# Shaping a minibinder against an ASCH domain protein

The target was an ASCH domain-containing protein from the TACK group.

Target sequence: MAGRKPLNFSKEYKQKILSGEKRSTIRLRTSLKLGEIVEVNVGGEKIGTAQIVKVERKRLEQLTDNDARQDGFRNVKELLRALRKHYGKLPRNAEVYILGFKFKAKGRRRKKG

Starting binder sequence: QEEEEEEEESPEARAKRRRYQRAFRRFLRRLDRVYRERGLRDGSAAAKRVMWELYDEFERANPGSQ

All structures and binding outcomes described here came from computational prediction, not from measurement.

## The first helix and the N-terminal loop

For this binder, Tyr35 to Trp was predicted to help binding. Tyr35, in the first helix, had made no lasting contact, whereas the larger tryptophan ring lay against the target's Lys77, probably using the greasy stem of the lysine side chain. Although the binder's Asp42 lost its salt bridge to that lysine, this candidate became the best design so far.

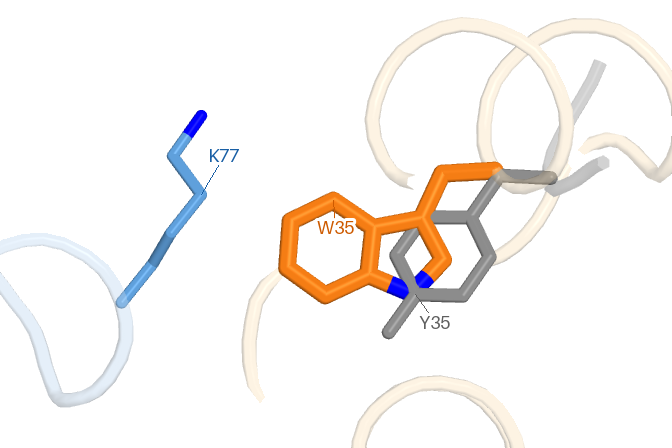
Tyr35 to Trp beside Lys77, with the old side chain in gray, the new one in orange and target residues in blue. In every panel, a dashed line is a polar contact in that particular model; the text counts only contacts that most of the models share.

The predicted outcome for Glu3 to Pro, compared with the best design so far, was a wash. In the N-terminal loop, Glu3 had touched the target's Phe9, hydrogen-bonded with Ser10 and paired with Arg27. Proline kept none of this, suggesting that those contacts were worth little. The mutation was not kept.

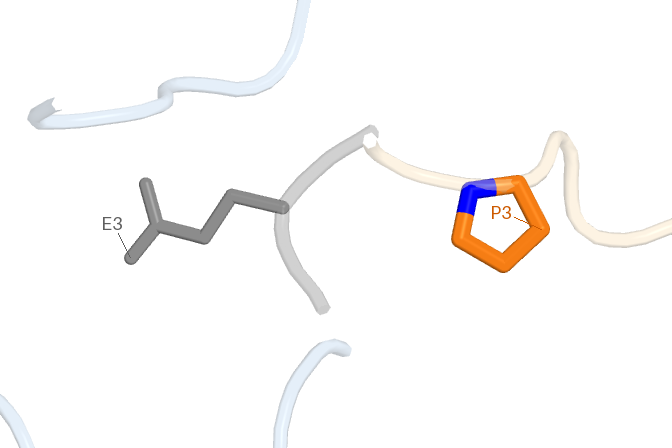
Glu3 to Pro, with the old binder laid onto the new pose and no target residue close enough to draw.

After Leu28 to Val, the modelled binder held the target more loosely, so leucine stayed. Both side chains touched the target's Lys77 from the first helix, but with valine the binder's Trp35 lost that lysine and its Tyr55 lost the target's Leu90. The shorter side chain may have changed how the helices settled.

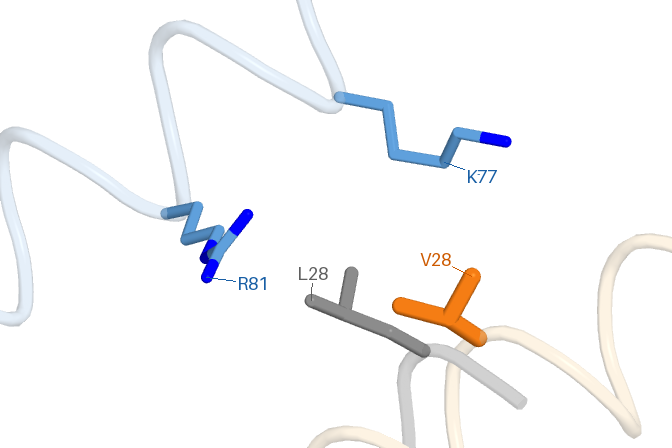
Leu28 to Val, with the target's Lys77 and Arg81.

## Both helices and the loop between them

Set against the best design so far, the Trp52 to Tyr candidate was predicted to bind far more weakly. From the second helix, Trp52 had nestled among the target's Leu60, Glu61, Leu80 and Arg92. With tyrosine, no reliable placement on the target emerged. This site probably needed the broad indole ring, which was retained.

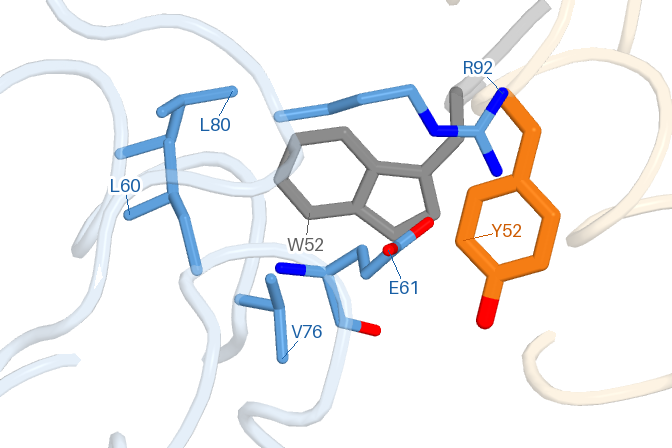
Trp52 to Tyr, laid onto the earlier design's pose, with the target's Leu60, Glu61, Val76, Leu80 and Arg92.

With Gln21 to Asn, Arg25 to Glu and Asp42 to Ser together, the binder was expected to bind more tightly. Glu25, in the first helix, formed a salt bridge with the target's Arg81, where arginine had made no consistent contact. In the connecting loop, Ser42 replaced a like-charge encounter with the target's Asp65 by a hydrogen bond. Neither residue at position 21 engaged the target steadily. Better charge matching was a plausible explanation, though no single mutation could be credited, and all three were carried forward.

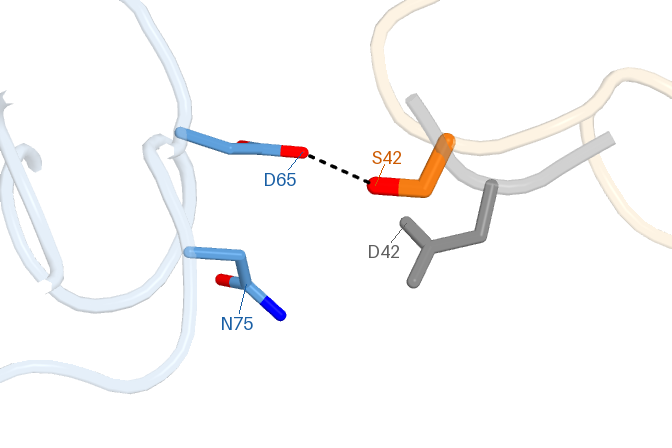
Asp42 to Ser, with the target's Asp65 and Asn75.

Another candidate combined Glu25 to Arg, Ser42 to Asp and Trp52 to Phe, and binding dropped in the model. The salt bridge to the target's Arg81 vanished, negative charge returned beside its Asp65, and the smaller Phe52 no longer reached its Leu80. Any of these could have contributed, and none was kept.

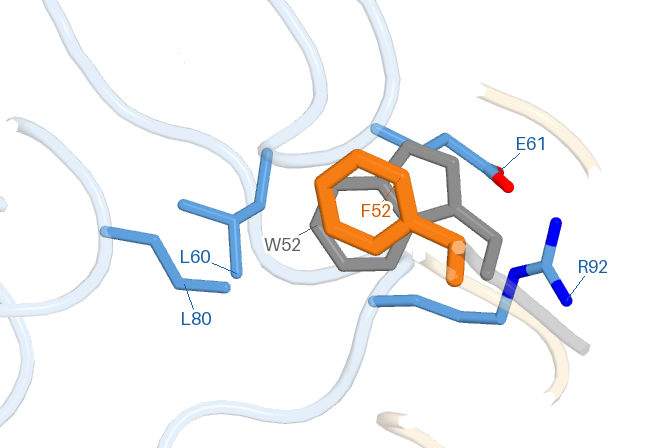
Trp52 to Phe, with the target's Leu60, Glu61, Leu80 and Arg92.

Phe24 to Asp with Glu53 to Gln was predicted to hinder binding severely, and the pair was discarded. Phe24, in the first helix, had rested against the target's Leu80, Arg81 and Arg84, while aspartate offered only a salt bridge to Arg84. Position 53 merely grazed the target's Arg92 in either form. Lost aromatic packing was therefore the likelier cause, although it was not isolated.

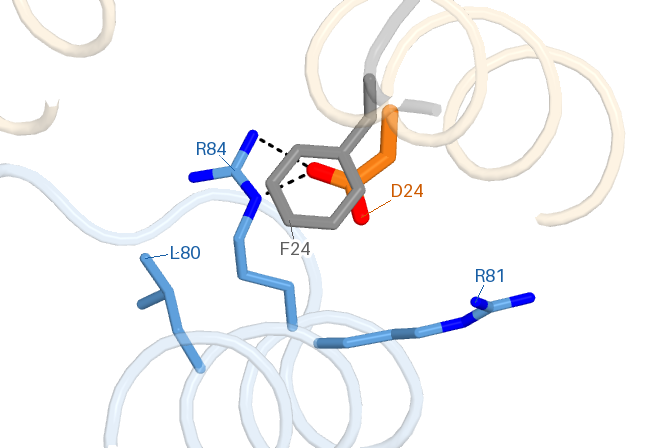
Phe24 to Asp, with the target's Leu80, Arg81 and Arg84.

For Met51 to Leu, the computed binding outcome was a gain. This second-helix position traded contact with the target's Val76 for contact with Leu80, which the binder's Phe24 and Trp52 also touched. A branched, less flexible side chain may have suited this nonpolar patch. Leu51 joined the best design so far.

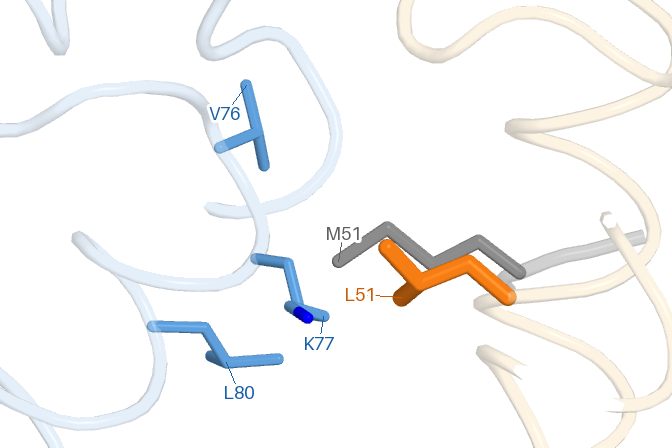
Met51 to Leu, with the target's Val76, Lys77 and Leu80.

## Around the target's Arg81, Arg84 and Lys77

After Glu25 to Tyr, the binder was predicted to hold on about as tightly as before. Tyrosine gave up the salt bridge and only brushed the target's Arg81, while the binder's Phe27 gained contact with the target's Leu80. Either the bridge mattered little or the new packing offset its loss. Glu25 remained.

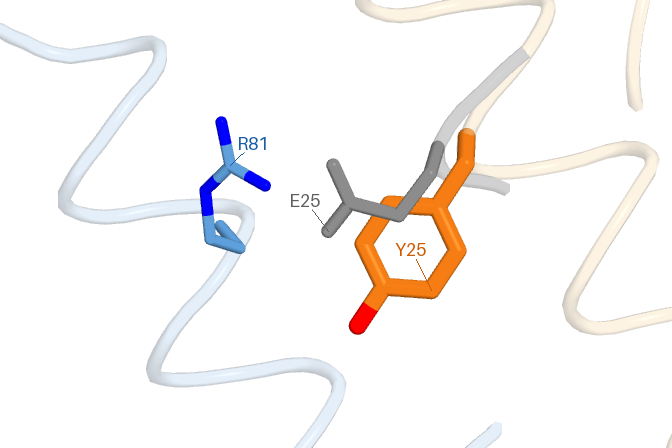
Glu25 to Tyr, with the target's Arg81.

Compared with the best design so far, the Tyr20 to Thr candidate bound tighter in the model and was adopted. Tyr20 had leaned on the target's Arg84 from the first helix, and the small threonine scarcely reached it. The contacts did not explain the gain, a reminder that more contact need not mean a better prediction.

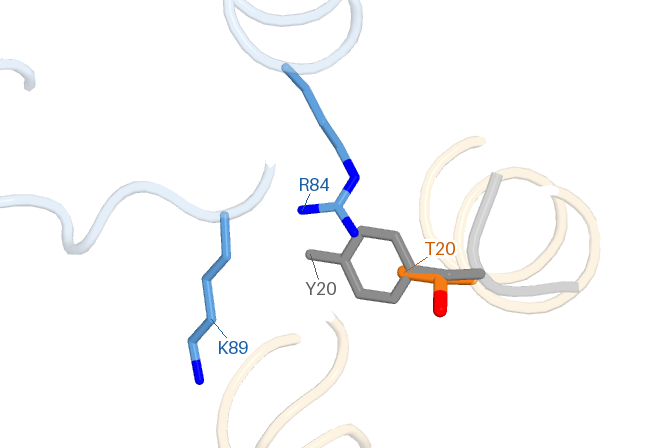
Tyr20 to Thr, with the target's Arg84 and Lys89.

With Thr20 to Tyr, Leu51 to Met and Glu53 to Arg, the binder was expected to bind less tightly. Tyr20 lay against the target's Arg84 and Lys89, Met51 shifted from Leu80 back to Val76, and Arg53 hardly touched Arg92. The binder's Gly43 also lost its backbone hydrogen bond to the target's Asp65. Undoing two earlier gains could account for the result, leaving the effect of Arg53 unknown. The candidate was set aside.

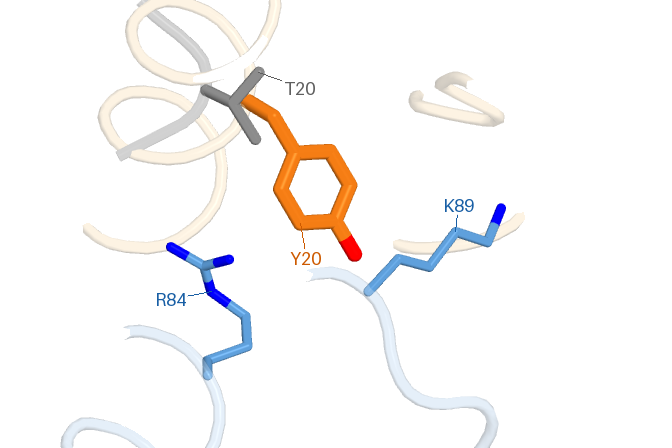
Thr20 to Tyr, with the target's Arg84 and Lys89.

When Asp32 to Ser and Lys48 to Met were tried together, predicted binding rose. In the first helix, Ser32 made a hydrogen bond to the target's Lys77 in place of aspartate's salt bridge and packing. In the second, Lys48 had only skimmed the target's Leu63 and Thr64, whereas Met48 settled against Val76. That nonpolar pairing may have outweighed the lost bridge, but the mutations were not separated. Both were carried forward.

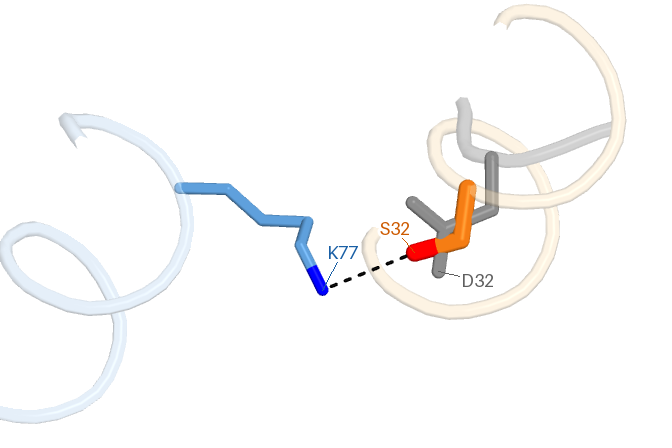
Asp32 to Ser, with the target's Lys77.

For this binder, Glu25 to Gln with Ser32 to Gln was predicted to hinder binding greatly, and neither was kept. Glu25 had paired with the target's Arg81 and Ser32 with its Lys77, but this candidate had no dependable bound structure to inspect. Since tyrosine had been tolerated at position 25, suspicion fell more on the longer side chain at 32, without proof.

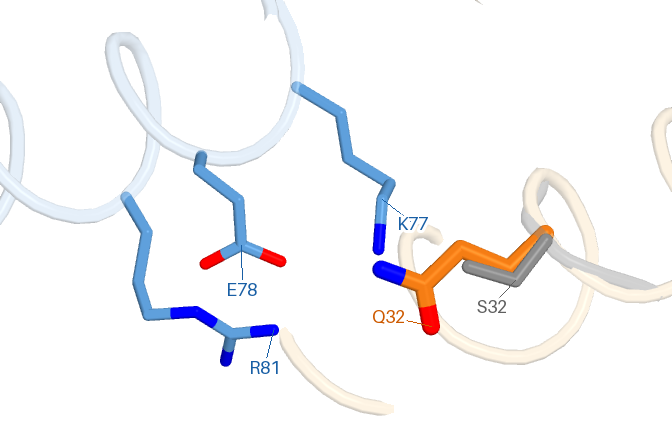
Ser32 to Gln, laid onto the earlier design's pose, with the target's Lys77, Glu78 and Arg81.

The modelled outcome for Phe24 to Asp, Glu59 to Phe and Gln66 to Phe was a large loss. Asp24 touched and paired with the target's Arg84 but abandoned Leu80 and Arg81. Phe59 reached the target's Lys89, which glutamate had only grazed, while the terminal Phe66 lost glutamine's contact with that lysine. Both candidates carrying Asp24 had now fared very poorly, again implicating the missing ring. All three mutations were dropped.

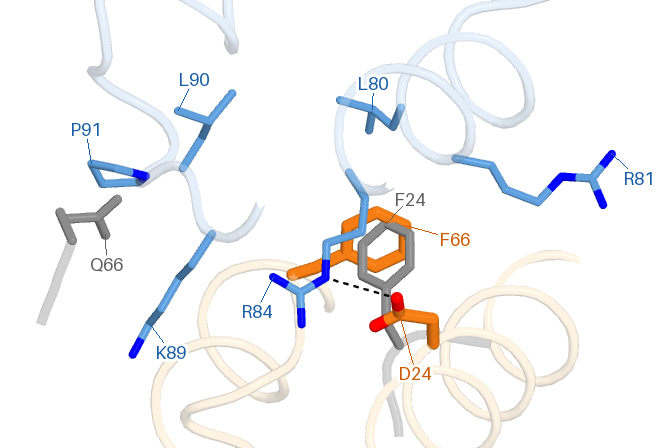
Phe24 to Asp and Gln66 to Phe, with the target's Leu80, Arg81, Arg84, Lys89, Leu90 and Pro91.

## The second helix and the target's Leu80 and Arg92

After Leu51 to Ile, the predicted grip on the target was about the same, and leucine stayed. Isoleucine touched the target's Val76 instead of Leu80, as methionine had. Leucine's earlier advantage therefore seemed to owe more to its branched shape than to its particular partner.

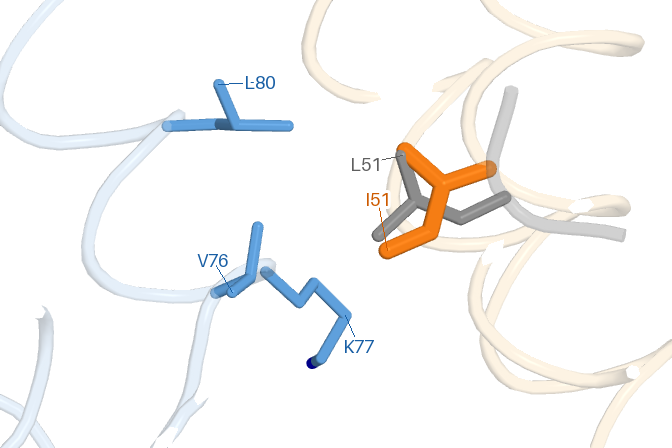
Leu51 to Ile, with the target's Val76, Lys77 and Leu80.

Against the best design so far, the Asp56 to Asn candidate was predicted to bind more weakly and was not kept. Asp56 had formed a salt bridge with the target's Arg92. Asparagine, similar in size but neutral, still touched and hydrogen-bonded to that arginine, so the negative charge itself appeared to matter.

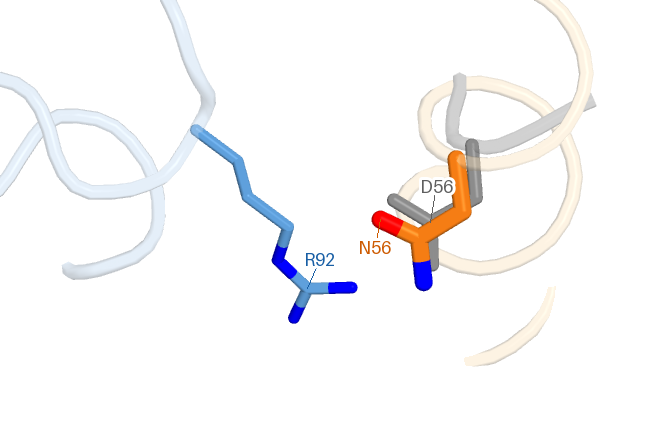
Asp56 to Asn, with the target's Arg92.

With Asp56 to Phe, the binder was expected to bind much less tightly, so aspartate remained. The ring lay against the target's Glu61 and Arg92 but could form no salt bridge. The binder's Trp52 and Tyr55 also lost Arg92, and its Leu51 lost the target's Leu80. Added bulk had apparently disturbed the neighbors on top of removing the charge.

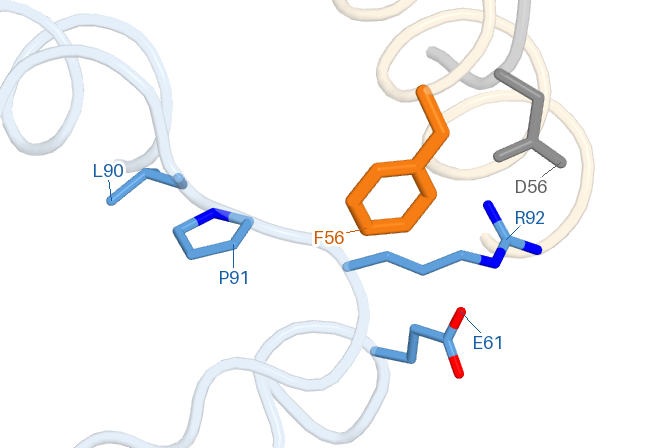
Asp56 to Phe, with the target's Glu61, Leu90, Pro91 and Arg92.

Leu28 to Gln was tried with Trp52 to Tyr, and computed binding fell steeply. Leu28 had rested on the target's Arg81, and Trp52 among its Leu60, Glu61, Leu80 and Arg92. The candidate could not be placed with confidence and was rejected. Tyr52 alone had done the same earlier, so little could be learned about Gln28.

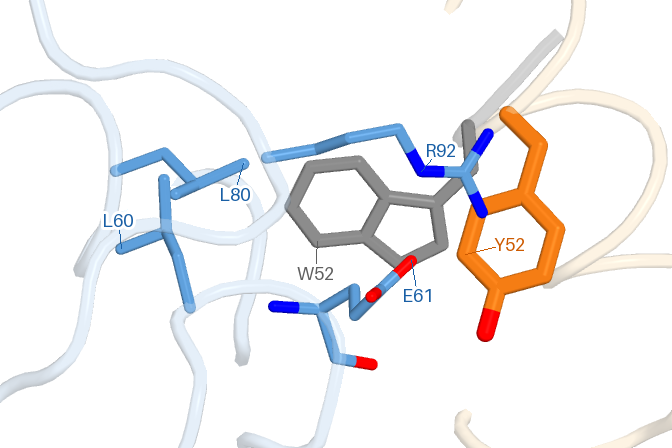
Trp52 to Tyr, laid onto the earlier design's pose, with the target's Leu60, Glu61, Leu80 and Arg92.

## What the target favored

The best design overall carried Thr20, Asn21, Glu25, Ser32, Trp35, Ser42, Met48 and Leu51. It was predicted to bind far better than the starting binder, with a confidently modelled interface.

Final binder sequence: QEEEEEEEESPEARAKRRRTNRAFERFLRRLSRVWRERGLRSGSAAAMRVLWELYDEFERANPGSQ

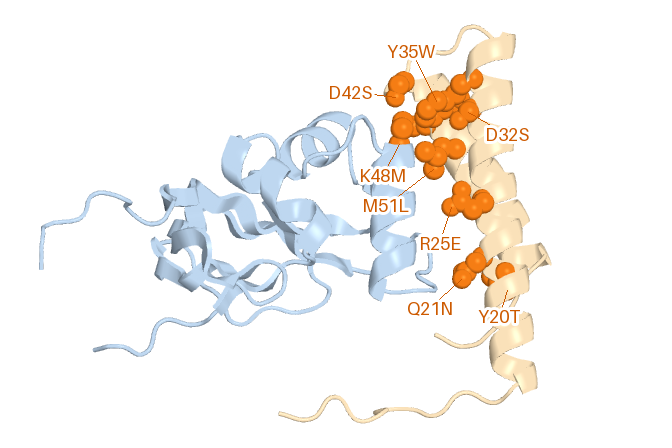
The final complex, with the target in pale blue, the binder in pale orange and side chains that differ from the start as orange spheres.

The predictions favored nonpolar packing around the target's Leu80: tryptophan at binder position 52, leucine or isoleucine at 51 and, on less direct evidence, phenylalanine at 24. They also favored leucine over valine at 28 and tryptophan at 35, against the target's Lys77. The binder's Tyr55, never varied, hydrogen-bonded to the backbone of the target's Leu90.

The clearest charge preference was for aspartate at binder position 56, facing the target's Arg92. Position 25 accepted glutamate or tyrosine, and position 20 did better with threonine than tyrosine. Serines at 32 and 42, facing the target's Lys77 and Asp65, and methionine at 48, against its Val76, were supported only in combinations.

The predictions argued against smaller rings at binder position 52 and against a neutral or bulky replacement at 56. More tentatively, they disfavored aspartate at 24, glutamine at 32 and negative charge beside the target's Asp65.